The surface our binder covers is mostly beta sheet, with exposed aromatic and aliphatic side chains, a few charges, and histidines in the neighboring loops. It belongs to a metallo-beta-lactamase domain-containing protein from the Panicoideae grasses.

Here is the target: MAKSGESTVEVASSSSSPLTPASASATRPKAKHRMEIEGYPVDGVSIGGQETCVIFPTLSLAFDIGRCPQRAVSQEFLFVSHGHLDHIGGLPMYVATRGLFRLRPPTIFVPACLRELVERLFEVHRAIDQSELNHNLVPLEVGEEYEFRRDLKVRAFRTYHTIPSQGYVIYSVKQKLKQEFIGLPGSEIKHLKLSDHEYSVHP

And here is the starting design, a 78-residue minibinder: MYERVAILVAALDDPNADDKGSSAILVLILRKTEEDSDSDLDETEEEEEELFEAAEENFEKAAEFAESFDAKVIFFFS

Computed backbone of the complex, before any changes:
Amino acid sequence: MAKSGESTVEVASSSSSPLTPASASATRPKAKHRMEIEGYPVDGVSIGGQETCVIFPTLSLAFDIGRCPQRAVSQEFLFVSHGHLDHIGGLPMYVATRGLFRLRPPTIFVPACLRELVERLFEVHRAIDQSELNHNLVPLEVGEEYEFRRDLKVRAFRTYHTIPSQGYVIYSVKQKLKQEFIGLPGSEIKHLKLSDHEYSVHP
Amino acid sequence: MYERVAILVAALDDPNADDKGSSAILVLILRKTEEDSDSDLDETEEEEEELFEAAEENFEKAAEFAESFDAKVIFFFS
């Protein structure tokens, strides 16, 4: 049973039936039903054979896109786990809809082996849709890192599925802003070259 | 105060499902708050590598690793 604000693994009750969050229902796919984990809002839908899309809106991040829910359109970064249609099938709609709304081209992470096939998918869709379908495709090998936002990077890790599949770890780059400022007189901090790069921001 | 956050997200096979297309979605969020930590980058990288090694072995080991870090684990089921 999942608990708000606490790491409680419902999978451990692998009883005779698939685990279901206590209050969750199969009708949640398109609702603005949110949970919060460690201060991060997390929206999600996952219905096997239909759609998966998990959204971290404060990070502008979507994981998988089997269909393109409206809330996914505003996310700048999309991470695709594998090529089954209930995980990737909404990809052209996501790109097209962002273009229609004149949002920046999204950055899309895929397993490296899908790079050429996804590029060809968009070529076909451009011909059908008669639009540019602008996007930035980033193939990742397992273990490869990529800094996709200031102070955030991702690494892909292997997961096992009937086709190539990977998960993602998104993590912050460590910064020691307090140490840098503690040792400096205040008058010249604005011009310090070592501060030209980064510093920690904490709630 | 210094804060480190790691978010793991993956679609995993549900070995107990009758539907071969079913996936369990793992979302794991590690948050570690350290007061006035003077840790350098090398120590942080070591902890990150341990997380990646656990994740690559399987999601169960990632969940066990997360329990040692006061992490939160949520599963979405289809």
């Amino acid at each position: 049973m999942a608990k708000s604000g606490e790491s409680t693994v419902e999978v451990a009750s692998s009883s005779s039936s698939p685990l279901t969050p206590a209050s969750a229902s199969a009708t949640r796919p398109k609702a603005k039903h949110r949970m919060e984990i460690e201060g991060y809002p997390v929206d999600g839908v996952s219905i096997g054979g239909q759609e998966t899309c998990v959204i971290f809106p404060t990070l502008s991040l979507a994981f998988d896109i089997g269909r393109c829910p409206q809330r996914a359109v505003s996310q700048e970064f999309l991470f695709v786990s594998h090529g089954h249609l209930d995980h990737i099938g909404g990809l052209p709609m996501y790109v097209a809809t962002r273009g229609l709304f004149r949002l920046r081209p999204p950055t899309i992470f895929v397993p490296a082996c899908l790079r050429e096939l996804v590029e060809r998918l968009f070529e076909v869709h451009r011909a059908i849709d008669q639009s540019e379908l602008n996007h930035n495709l980033v193939p990742l090998e397992v273990g490869e890192e990529y800094e996709f936002r200031r102070d955030l990077k991702v690494r892909a890790f292997r997961t096992y599925h009937t086709i190539p599949s990977q998960g993602y770890v998104i993590y912050s780059v460590k910064q020691k802003l307090k140490q840098e400022f503690i040792g400096l007189p205040g008058s010249e901090i604005k011009h310090l070259k070592l501060s030209d790069h980064e510093y920690s921001v904490h709630p | 105060m210094y804060e480190r956050v790691a978010i793991l997200v993956a679609a995993l096979d549900d070995p107990n499902a009758d539907d071969k297309g079913s996936s369990a979605i793992l979302v794991l969020i590690l948050r570690k708050t350290e007061e006035d930590s003077d840790s350098d980058l090398d120590e942080t990288e070591e902890e990150e590598e341990e997380l990646f090694e656990a994740a690559e072995e399987n999601f169960e080991k990632a969940a066990e690793f997360a329990e040692s870090f006061d992490a939160k684990v949520i599963f979405f089921f289809s």

Every structure and binding effect we discuss is computed, not measured. Each round makes changes to the template, meaning the best binder so far.

## Round 1

We change L to M at position 8, E to D at 49, K to R at 72, and F to P at 76. On the target, the leucine touches F157 and V169, the glutamate pairs with R155, the lysine with E38, and the phenylalanine meets M35 and V42.

Next to the template, this variant is predicted to bind about equally well, so the template stays. Methionine keeps leucine's partners, while the other three positions lose steady contact, suggesting their interactions are dispensable here.

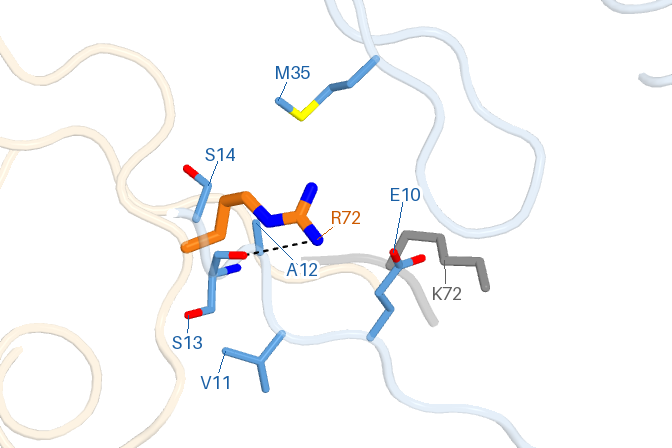
K to R at position 72, old binder overlaid on the new pose, with the old side chain gray, the new orange, and target E10 to S14 and M35 blue. Throughout, dashed lines are the polar contacts of just the one model drawn; the text counts only contacts that most of the models share.

## Round 2

Next come D to R at position 13 and E to Q at 56. The aspartate hydrogen-bonds to target H161; the glutamate only grazes the target.

When these enter the template, modelled binding holds steady. Arginine still rests against H161, so that hydrogen bond seems optional.

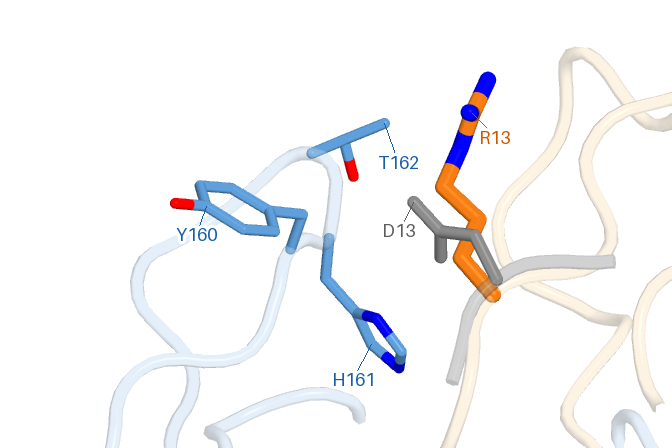
D to R at position 13, with target Y160, H161 and T162.

## Round 3

We try D to N at position 38, which has no steady partner, and K to E at 72, reversing the charge paired with target E38.

Predicted affinity stays level. The pose shifts and neither new residue holds a contact, again suggesting that this salt bridge matters little.

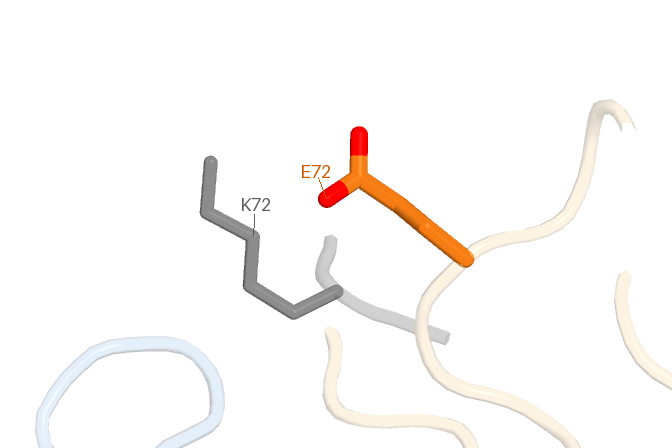
K to E at position 72, old binder overlaid on the new pose.

## Round 4

Now take R to E at position 4, which brushes target S172, and I to T at 74, which lies against target M35 and I37.

Computed engagement is comparable to the template's. Threonine gives up the hydrophobic contacts, but binder E4 reaches target V173 and binder E3 pairs with target K176, perhaps compensating.

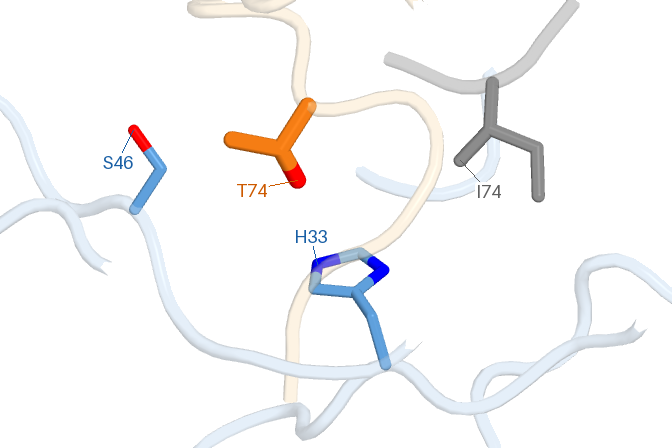
I to T at position 74, old binder overlaid on the new pose, with target H33 and S46.

## Round 5

We change S to G at position 23, L to V at 26, F to L at 52, and A to M at 55. The first two have little or no contact; the others touch target R155 and F157, respectively.

Binding, we predict, would be essentially untouched. Both new helix residues meet target F157 while binder L8 loses it, so the patch may simply be trading partners.

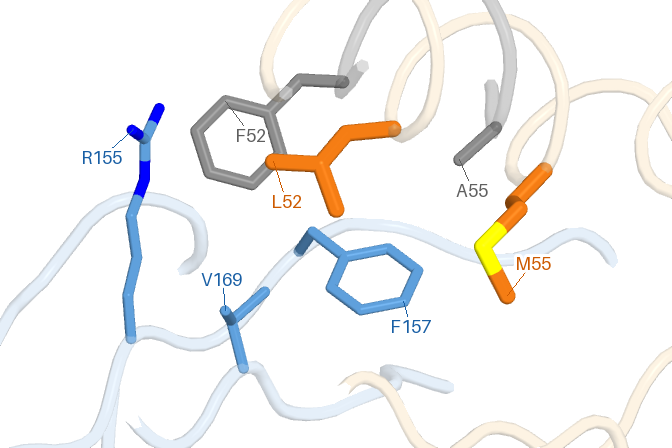
F to L at position 52 and A to M at 55, old binder overlaid on the new pose, with target R155, F157 and V169.

## Round 6

Consider I to R at position 25, which touches target T52, and E to A at 48, which touches target Y171.

Expected affinity is about unchanged. Alanine still reaches Y171, while arginine finds no steady partner. New contacts near the binder's N terminus may offset the loss.

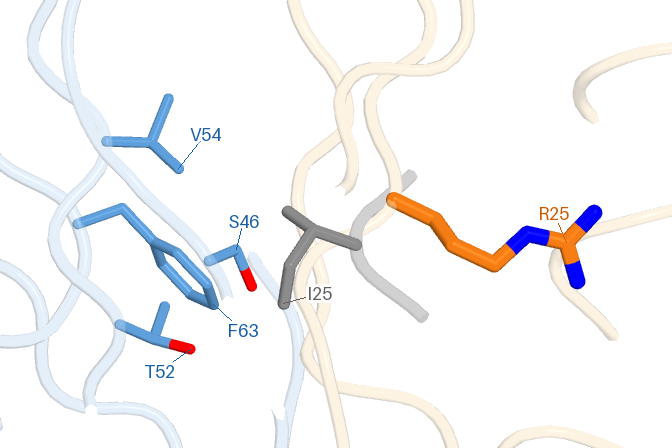
I to R at position 25, with target S46, T52, V54 and F63.

## Round 7

Here we have S to G at position 39, with no steady contact, and F to M at 75, which skims target V9 and E10.

The variant is modelled to bind about as well as the template. Neither replacement engages the target, as befits peripheral positions.

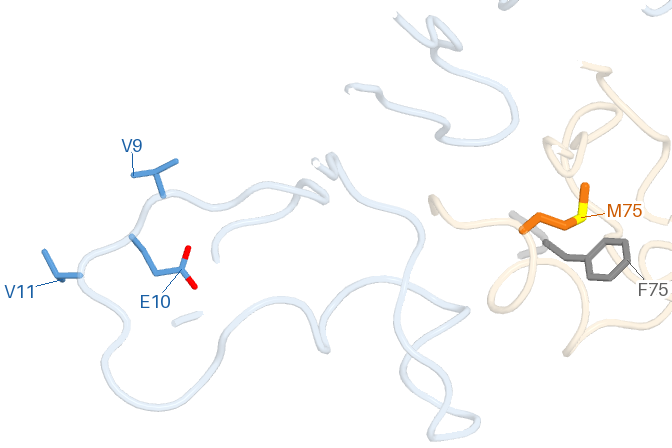
F to M at position 75, with target V9, E10 and V11.

## Round 8

We change M to Y at position 1, V to W at 5, A to I at 11, and I to Q at 25. The methionine has no steady partner. The valine touches target Y40 and pairs backbones with S172, while the alanine meets target F63 and the isoleucine T52.

When these enter the template, predicted binding declines sharply. No reliable pose emerges, so we have no contacts to inspect. Extra bulk at 5 and 11 might disrupt strand pairing, but we cannot single out one change.

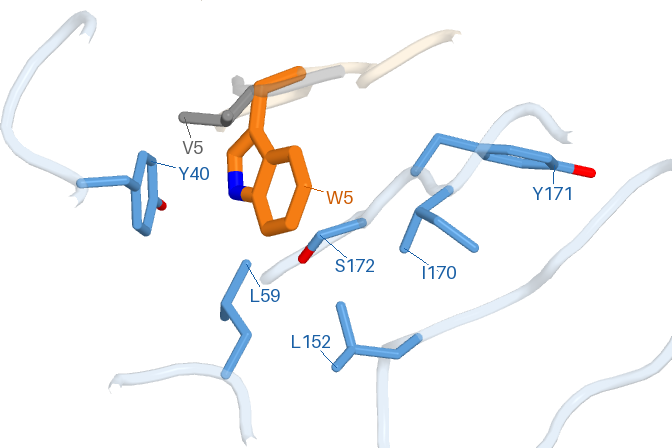
V to W at position 5, with target Y40, L59, I170 and S172.

## Round 9

Next are S to E at position 39 and D to E at 40, helix positions without lasting target contacts.

Computed affinity holds level. Neither glutamate finds a target partner, which probably explains why.

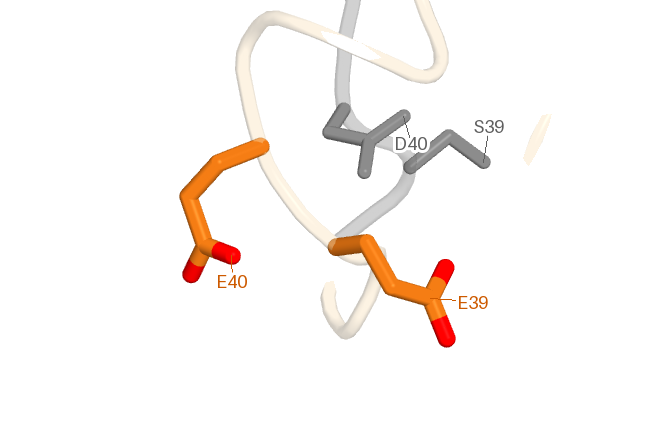
S to E at position 39 and D to E at 40, old binder overlaid on the new pose.

## Round 10

We try V to L at position 5, beside target Y40, and S to W at 78, beside target I47.

Modelled engagement is similar to the template's. Leucine preserves the backbone pairing and adds target L59, and tryptophan spreads across target S46 to G48. Binder V9 loses target F56, however, possibly cancelling those gains.

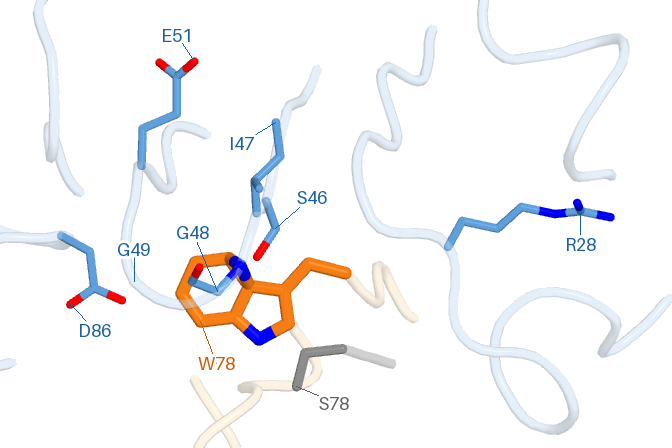
S to W at position 78, with target S46, I47 and G48.

## Round 11

We change Y to V at position 2, V to N at 5, V to L at 9, and K to Q at 72. In order, the old residues touch target K174 and Q175; Y40; F56 and F63; and I37 and E38.

The prediction is that binding would suffer. Leucine keeps its partners, but valine scarcely reaches K174, glutamine loses I37 and the salt bridge, and asparagine swaps packing against Y40 for a hydrogen bond. Binder A11 also loses target F63. Thinner packing along the first strand is a plausible cause.

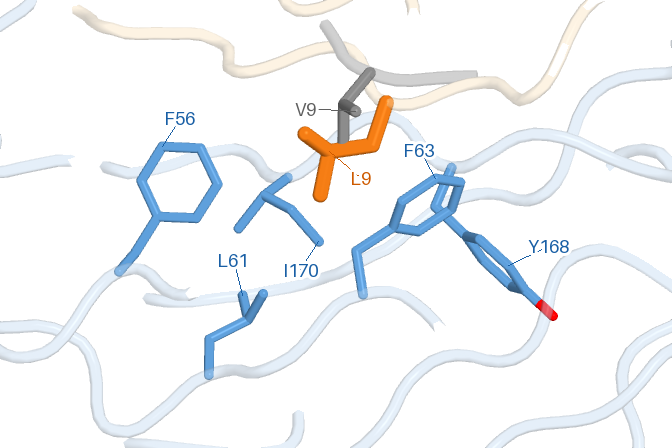
V to L at position 9, with target F56, F63 and Y168.

## Round 12

Still on the starting design, we change S to R at position 23, I to V at 29, V to Y at 73, and S to N at 78. Positions 23 and 73 only brush the target, 29 touches its I37, E38 and Y40, and 78 its I47.

Predicted affinity is improved, and all four changes carry forward. Arginine lies against target H161, valine loses Y40, and tyrosine stays marginal. Asparagine covers the residues tryptophan did but also hydrogen-bonds to target S46, and binder E48 gains a hydrogen bond to target Y171. These additions may help, though none is tested alone.

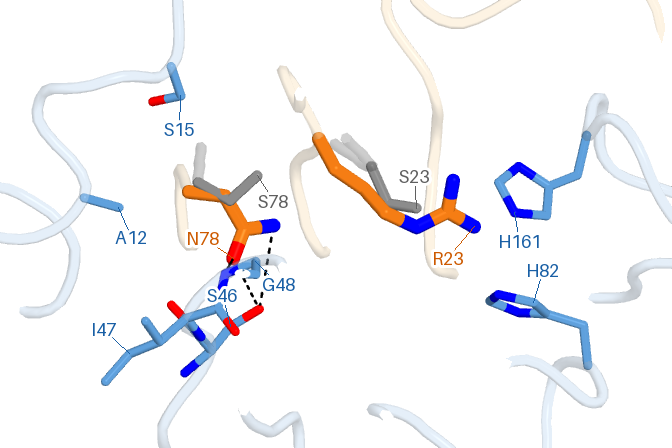
S to N at position 78 and S to R at 23, with target S46, I47, G48 and H161.

## Round 13

Now come A to V at position 24, without steady contact, and F to I at 52, which in this template touches target R155, F157 and V169.

Next to the template, this variant is predicted to bind better, and we keep both changes. Isoleucine has the same partners, valine has none, and some interactions elsewhere disappear, so the contacts don't explain the gain.

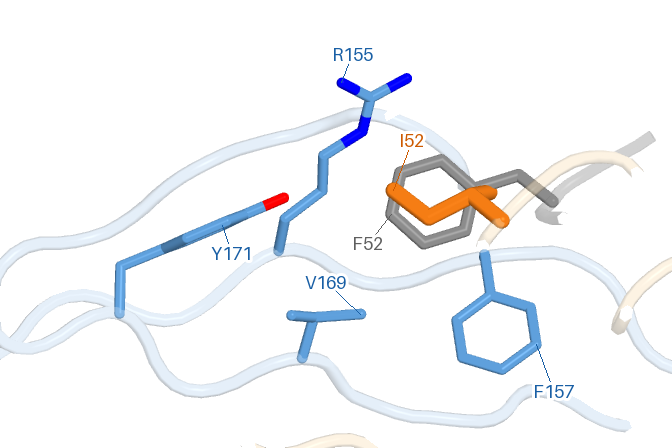
F to I at position 52, with target R155, F157, V169 and Y171.

## Round 14

We change R to E at position 4, L to W at 8, N to H at 16, and A to F at 66. The arginine touches target V173, the leucine F157 and V169, and the others little or nothing.

When these enter the template, computed binding drops steeply, so we discard them. Glutamate keeps V173, and positions 16 and 66 hold no contact. Tryptophan loses F157, and the binder's helix loses contacts with target R155, V169 and Y171. Since methionine is tolerated at 8, the bulky ring may be prying the helix away, though the other changes could contribute.

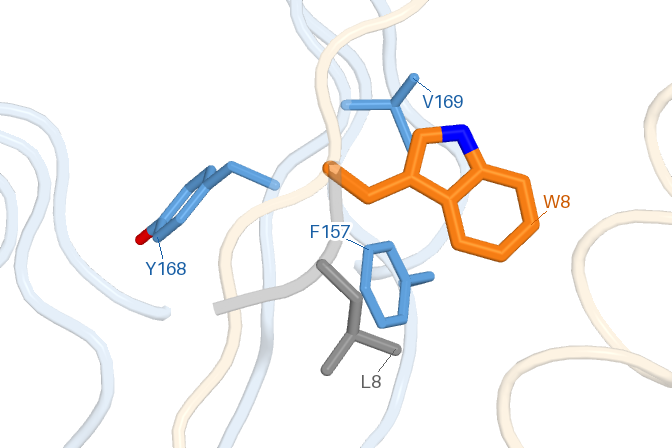
L to W at position 8, with target F157, Y168 and V169.

## Round 15

We try I to F at position 25, now touching target T52 and F63, and R to K at 31, which forms a salt bridge with target E38.

With these changes, predicted affinity rises, and both stay. Lysine loses the salt bridge but keeps a hydrogen bond to E38's backbone. Phenylalanine adds target V54, and binder F76 gains target S46. The ring plausibly fills this patch more completely, although the two changes are not separated.

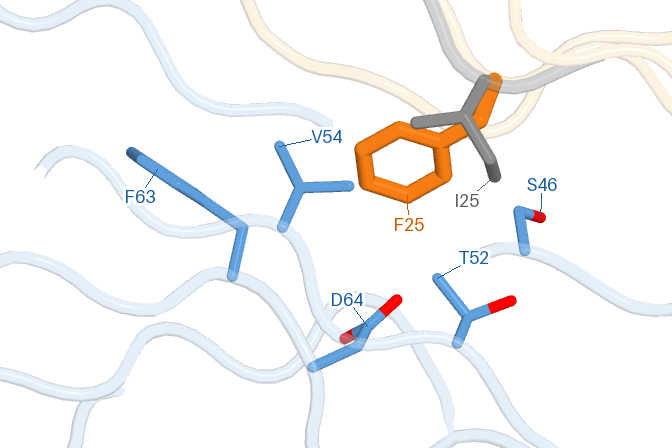
I to F at position 25, with target T52, V54 and F63.

## What this target wants

The best design combines rounds 12, 13 and 15, and is predicted to bind far better than the start: MYERVAILVAALDDPNADDKGSRVFLVLVLKKTEEDSDSDLDETEEEEEELIEAAEENFEKAAEFAESFDAKYIFFFN

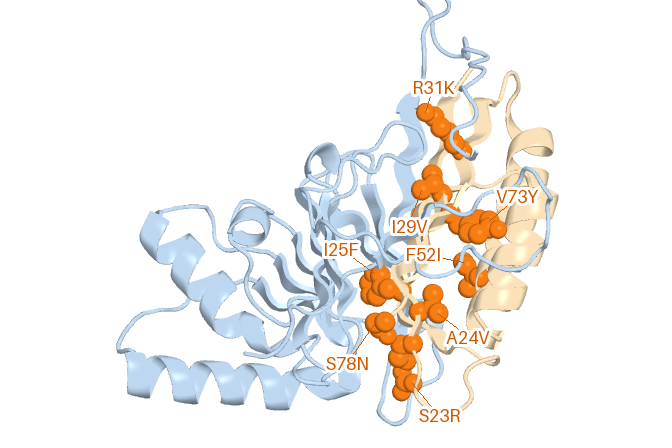
The final complex, target pale blue and binder pale orange, with changed side chains as orange spheres.

The predictions favor a first strand whose backbone, at positions 3, 5, 7 and 9, pairs with target K174, S172, I170 and Y168. Moderately sized aliphatic side chains at 5, 7 and 9 cover target Y40, F56 and F63, while binder L8 and I52 share target F157 and V169.

Around that core, they favor an aromatic at 25 against target T52, V54 and F63, and hydrogen-bonding side chains at 23 and 78 for target H161 and S46. Each arrives with other changes, so individual credit remains uncertain.

The salt bridges to target E38 look expendable, and the changes tried at binder positions 38 to 40 offer no predicted gain. What appears worth avoiding is crowding or thinning the first strand's packing: the variants predicted to bind worse carry tryptophan at 5 or 8, or a polar residue at 5 with a smaller one at 2.